Q: The target is a bacterial clan AA aspartic protease, possibly just one domain of it.

Target sequence: MISGFVSSHDEAIIELNVRGPGSRSLSVEAVIDTGFNRSLTLPHDQIEILGLEWRSRGQALLADGTVSVFDVYDATVDWNGEQRSLEIHEADSTPLVGMELIKGYELRIQVTEGGAVTLERLS

Starting binder: QKHFKSKADLKMEKYLRKKLGASDDEDIEILEVIMKASNKTELHVTFEFNGKTQEAWVPVKEYLKVKV

Co-folded model of the target and the binder:
Amino acid sequence: MISGFVSSHDEAIIELNVRGPGSRSLSVEAVIDTGFNRSLTLPHDQIEILGLEWRSRGQALLADGTVSVFDVYDATVDWNGEQRSLEIHEADSTPLVGMELIKGYELRIQVTEGGAVTLERLS
Amino acid sequence: QKHFKSKADLKMEKYLRKKLGASDDEDIEILEVIMKASNKTELHVTFEFNGKTQEAWVPVKEYLKVKV
């Protein structure tokens, strides 16, 4: 079971450990974003600190008609007591946890400041 | 340089050489770098310098400014 809390800004927050090469690690507070269909975003500075290995570059057409370019990196996270390889999408925002990472879990949010956030494995 | 040091480790080594006053001939090897959510302003670095294992707390902003 993974546990978190609802912040004073009404965001569901969890903490996870992200690992890079050369015994680099970072404790990350991330917002659960069910509108994000990938695994995890990190800002550039955290990717640089971890020394993450670049994998690819993609483009997305934003609603305002502009093209956003984003880089993708490989990392490992500690997830529910196990190490899990995943892709990191670079984004200039608070780190986001997406549906791909929480797939197979029941997400429960008590939506009030200080409310409980829990992820429990389905099965 | 032997094979590769990652860009991240080269940046950390360059910072530590300046802070320690180390010459280019003195070996620095980065062993571990940790940043905890409870202290996002500093990196806890374990490294080997002249055969001895040492620790340093490196300000994140100073680390990010290093160019390699």

A: All structures and binding effects here are predicted from modelled interfaces, not measured.

Q: Is predicted binding worse or better with the binder replacements M12V and E32D?

A: Worse, so the starting design remains the reference. In it, M12 on the first helix grazes target R24, and E32 on the first strand rests against target S23. The variant cannot be placed reliably, and neither shortened side chain can be singled out.

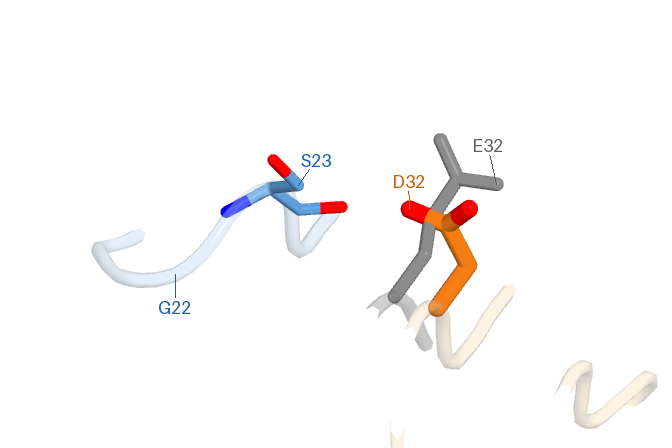
E32D near target G22 and S23, with the old side chain gray, the new one orange and target residues blue. Each close-up shows one of several predicted models, with close polar atoms joined by dashes; some don't hold up in repeat predictions, and the text doesn't count them.

Q: Is the interaction likely to be reinforced by V33W, on the binder's first strand?

A: No, likely badly undermined. V33 forms backbone hydrogen bonds with target S23 and S25 and lies against R24. No dependable binding position emerges with tryptophan, whose bulk may keep the backbones apart.

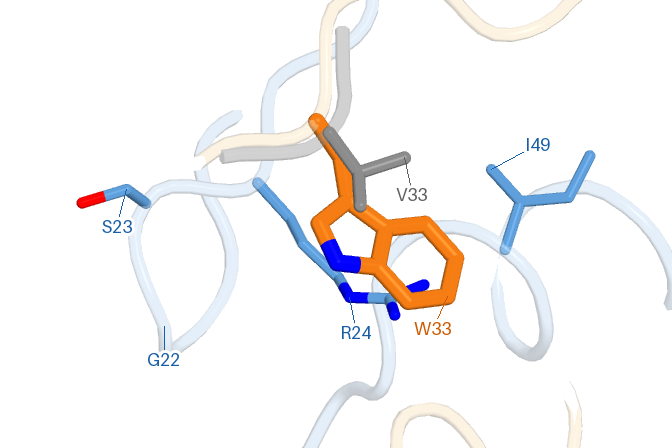
V33W overlaid on the reference pose, with target G22, S23, R24 and I49.

Q: Sort Y63H, on the binder's second helix, by prediction: stronger binder, weaker binder, or no change.

A: Weaker binder. Y63 hydrogen-bonds to target R24 and leans on I49. Histidine leaves the pose uncertain, perhaps because it is too short and polar to do both jobs.

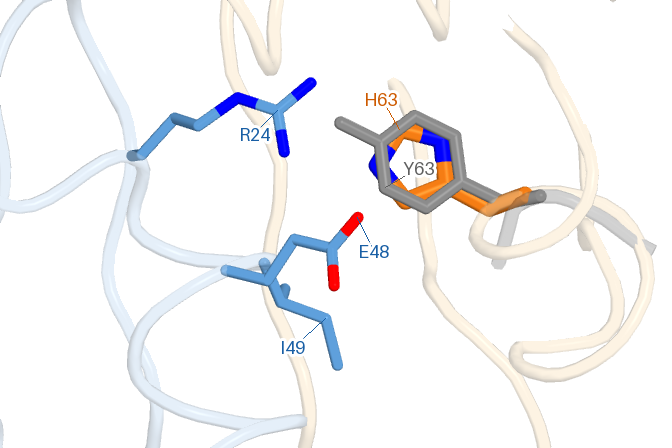
Y63H with target R24, E48 and I49.

Q: Is modelled binding worse or better with A37R, in the loop after the binder's first strand?

A: Much worse. A37 sits against target S27, while the arginine variant has no convincing pose. A long, charged side chain may be hard to accommodate here.

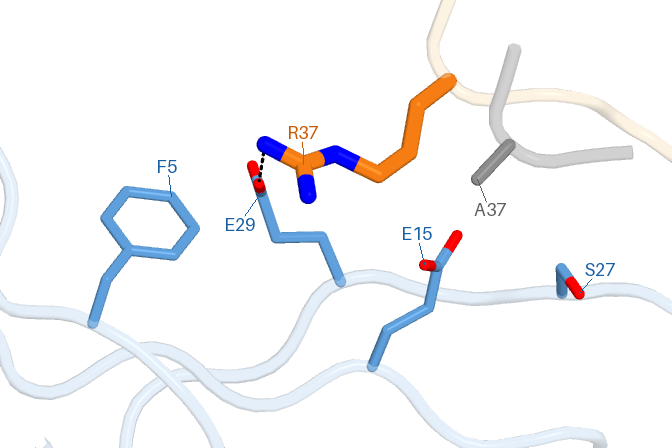
A37R with target F5, E15, S27 and E29.

Q: Is the neighboring loop replacement K36T likely to reinforce the interaction?

A: No, likely left about as is, and it is not kept. Lysine and threonine both merely brush target S27, which suggests the lysine's charge contributes little.

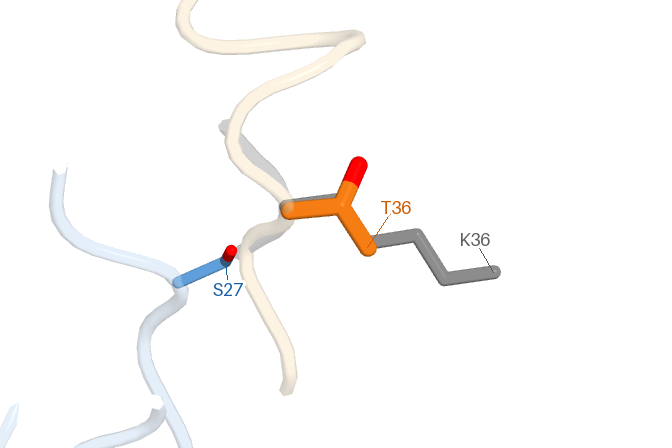
K36T beside target S27.

Q: Which predicted bin takes Q1N, at the binder's N-terminus: stronger, weaker, or no change?

A: Stronger, and this variant becomes the reference. Neither glutamine nor the shorter asparagine touches the target consistently, so the contacts do not explain the gain.

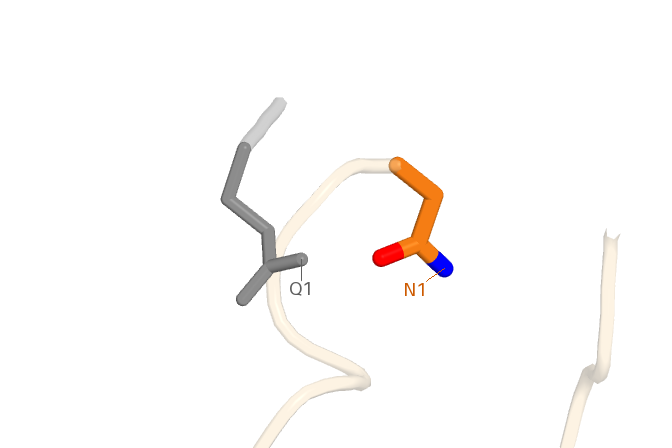
Q1N with the earlier binder overlaid on the new pose, and no target residue near enough to draw.

Q: Is binding expected to be worse or better with I34T, on the binder's first strand?

A: Better, so T34 joins N1 in the reference. Both side chains only skim target S25. A smaller, polar residue that still favors strands might suit this lightly covered spot, but the contacts offer no clear explanation.

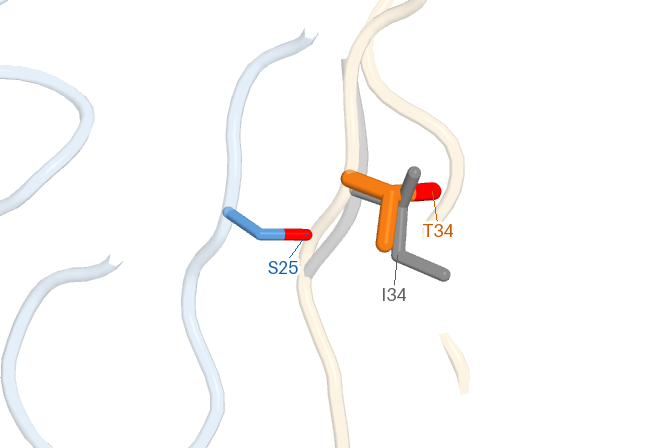
I34T beside target S25.

Q: Are M35Q, on that strand, and A37L together likely to reinforce the interaction?

A: Yes, likely reinforced, and both enter the reference. Like methionine, Q35 makes backbone hydrogen bonds with target S25 and S27 and rests on L26. In the previous reference, A37 touches target S27 and V28 and has a backbone hydrogen bond with S27. Leucine gives up that bond but extends the packing to E15 and E29. The broader coverage may help, though neither replacement is tested alone.

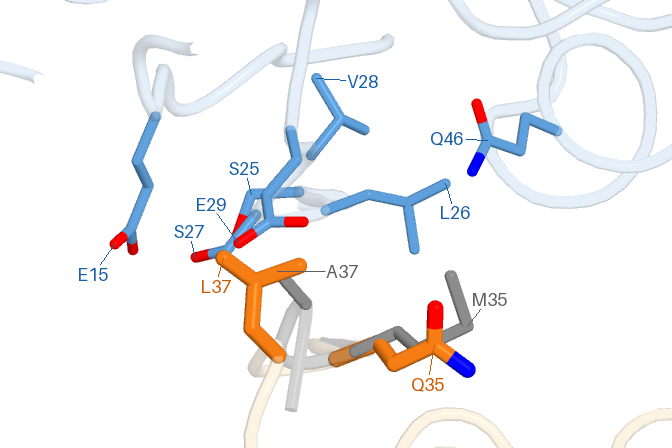
M35Q and A37L with target E15, S25 through E29, and Q46.

Q: Sort the binder replacement L37Y by prediction: stronger, weaker, or no change.

A: Much weaker, so L37 stays. Tyrosine covers the same target residues, E15, S27, V28 and E29, and even restores the backbone bond with S27. However, binder A8 stops packing against target R24. The larger ring may shift the binder at the expense of that distant contact.

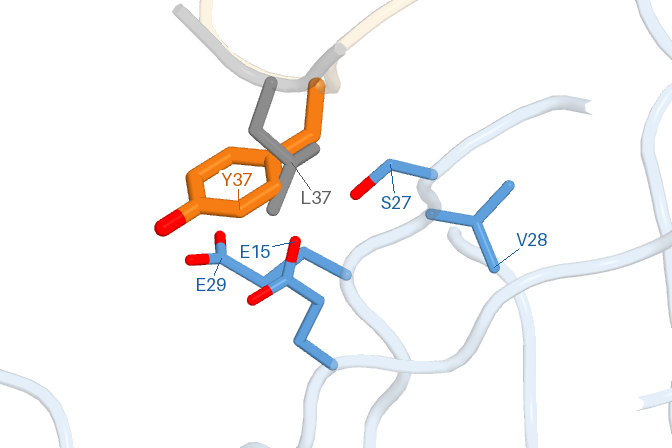
L37Y with target E15, S27, V28 and E29.

Q: Is predicted binding worse or better with Y63E in the binder?

A: Much worse. Glutamate loses tyrosine's hold on target R24 and I49 and finds no lasting partner. Binder A8 trades its R24 contacts for packing on E48 and I49, and binder K11 loses its salt bridge to target E48, while binder K40 gains one to target E29. As with histidine, the missing tyrosine ring and hydroxyl seem to matter.

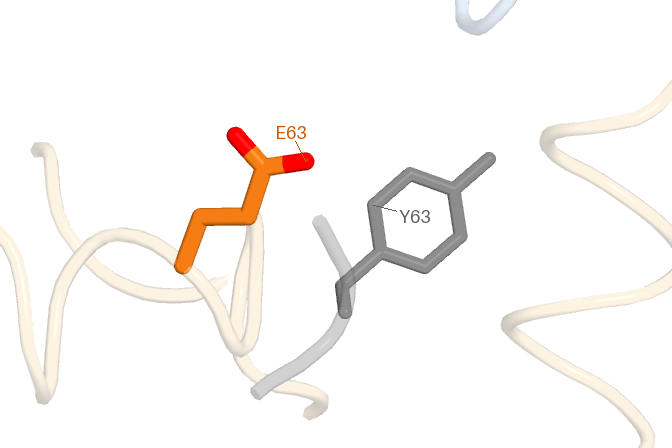
Y63E with the earlier binder overlaid on the new pose, and no target residue within drawing range.

Q: Is the interaction likely to be reinforced by the binder pair V33K and K36Q?

A: No, likely severely undermined. The reference pairs V33 with the target's backbone and barely uses K36, while the variant has no trustworthy pose. Lysine at 33 could crowd or repel target R24. The earlier V33W and K36T results point toward position 33, without isolating it.

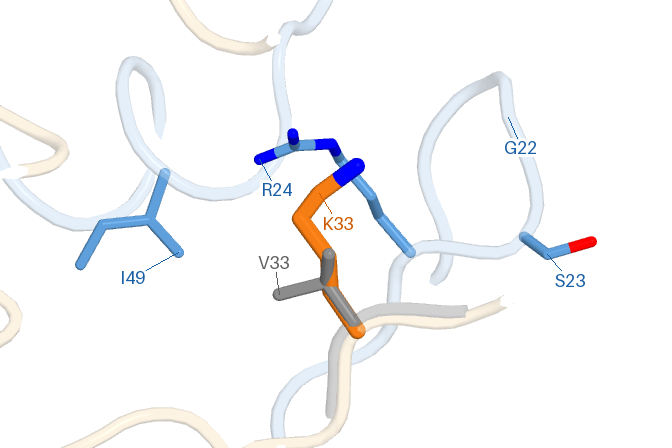
V33K overlaid on the reference pose, with target G22, S23, R24 and I49.

Q: Where do the predictions put A8Y, on the binder's first helix: stronger, weaker, or no change?

A: Much weaker. A8 nestles against target R24 and hydrogen-bonds to it through its own backbone. With tyrosine the placement is unresolved, plausibly because a ring prevents such a close approach.

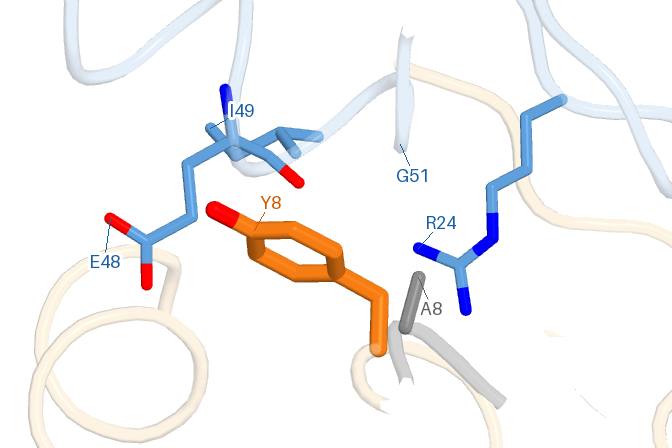
A8Y overlaid on the reference pose, with target R24, E48, I49 and G51.

Q: Is modelled binding worse or better with A8W and Q35H in the binder?

A: Much worse. Rings replace both the alanine against target R24 and the glutamine against L26, and no reliable arrangement emerges. Crowding at position 8 would agree with A8Y, but histidine may also contribute.

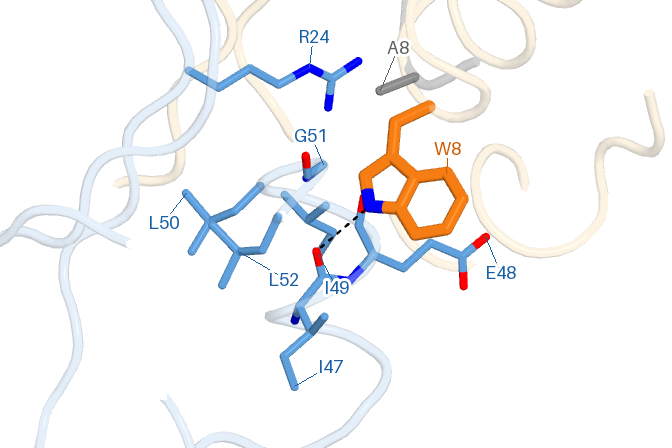
A8W with target R24 and I47 through L52.

Q: Is D9E, on the binder's first helix, likely to reinforce the interaction?

A: No, likely greatly undermined. D9 forms a salt bridge with target R24. Glutamate keeps the charge, yet the pose becomes doubtful, suggesting that one extra methylene group spoils the geometry.

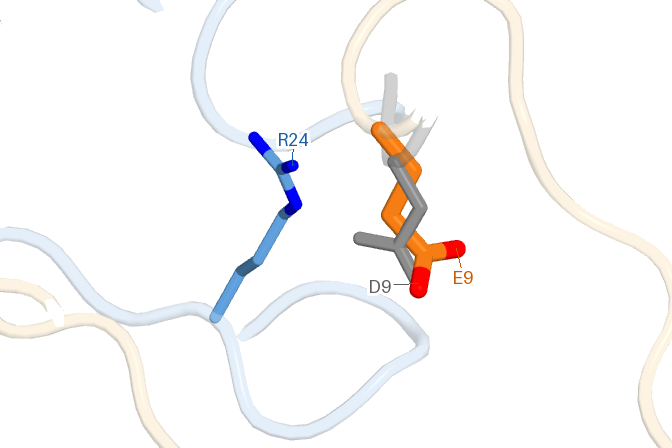
D9E overlaid on the reference pose, with target R24.

Q: Sort L64R, on the binder's second helix, by prediction: stronger, weaker, or no change.

A: Much weaker. L64 lies against D45 and E48 on the target's helix. Arginine might seem a natural partner for those acids, but it yields no credible pose. Compact nonpolar packing may matter more here than opposite charge.

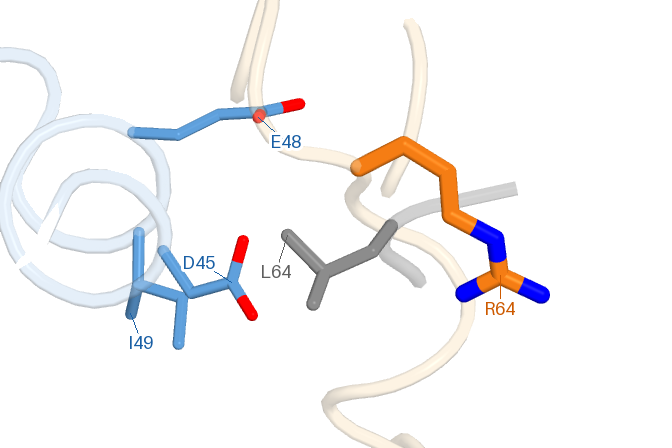
L64R overlaid on the reference pose, with target D45, E48 and I49.

Q: Is binding expected to be worse or better with L37Q in the binder?

A: Much worse. Glutamine still touches target S27, V28 and E29 and hydrogen-bonds to the S27 backbone, but loses leucine's contact with E15. Binder L31 gains a backbone hydrogen bond to target S23, while binder A8 loses its packing on R24, as with L37Y. Extra hydrogen bonds apparently cannot make up for leucine's fit.

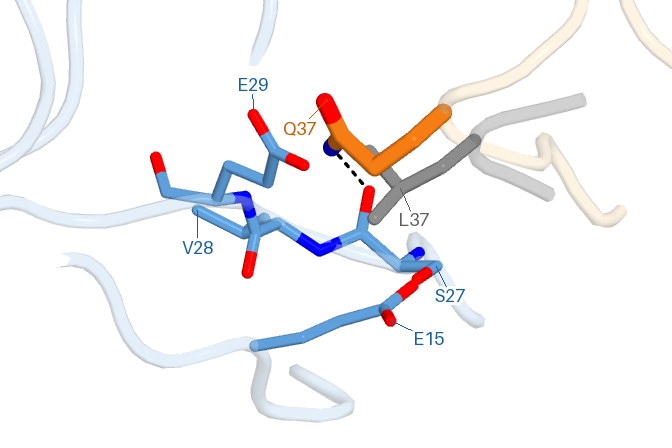
L37Q with target E15, S27, V28 and E29.

Q: Is the binder replacement Q35F likely to reinforce the interaction?

A: No, likely heavily undermined. Q35 bonds to the backbone of target S25 and S27 and lies over L26. Phenylalanine leaves the binder without a clear position, perhaps because a rigid ring fits poorly beside the paired strands.

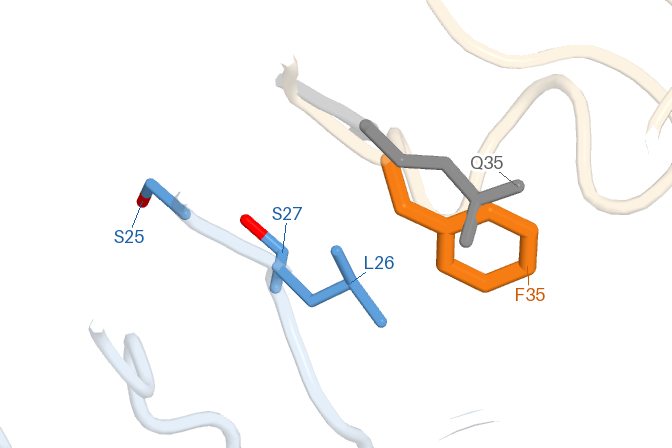
Q35F with target S25, L26 and S27.

Q: Which predicted bin takes the binder replacement Q35L: stronger, weaker, or no change?

A: Weaker, so Q35 stays. Leucine preserves the backbone bonds with target S25 and S27 and the contact with L26, but binder L43, on the second strand, no longer rests on target I49. Its branching may disturb nearby packing that unbranched methionine and glutamine allow.

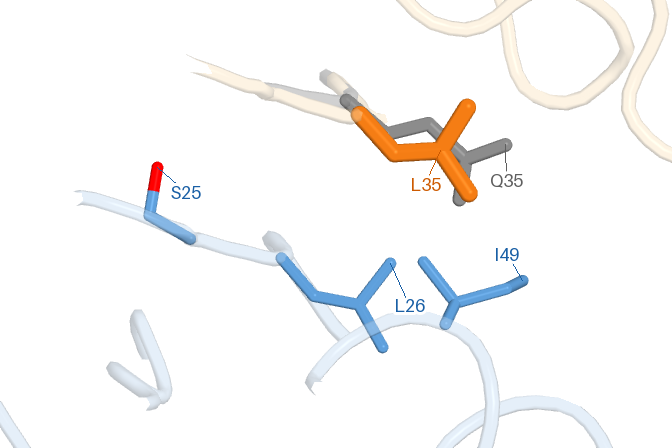
Q35L with target S25, L26 and I49.

Q: Which design comes out best overall?

A: The reference carrying Q1N, I34T, M35Q and A37L. It is predicted to bind far better than the starting design, with a confidently modelled interface.

Final binder: NKHFKSKADLKMEKYLRKKLGASDDEDIEILEVTQKLSNKTELHVTFEFNGKTQEAWVPVKEYLKVKV

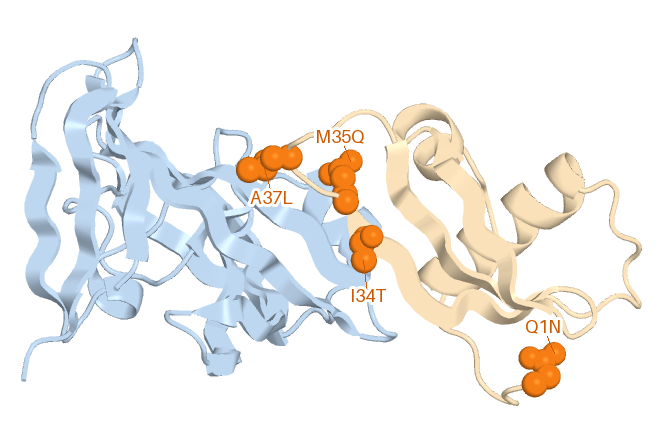
The final complex, with the target pale blue, the binder pale orange and side chains that differ from the start as orange spheres.

Q: What does this target want from a binder?

A: The predictions favor a strand that pairs with the target's backbone at S23, S25 and S27, using compact valine at binder position 33 and a flexible, unbranched residue such as glutamine at 35. Just beyond, medium-sized, nonpolar L37 covers target E15 and S27 through E29.

Target R24 is the hub, favoring a tiny side chain at binder position 8, a short acid at 9 and tyrosine at 63. On the target's helix, I49 meets binder L43 and Y63, D45 and E48 meet nonpolar L64, and E48 pairs with positively charged K11. Binder N1 and T34 are also favored, though contacts do not show why.

The predictions argue against bulky rings at binder positions 8, 33, 35 and 37, against lengthening D9, and against swapping the packing residues at 37, 63 and 64 for polar or charged ones, even where an opposite charge on the target lies nearby.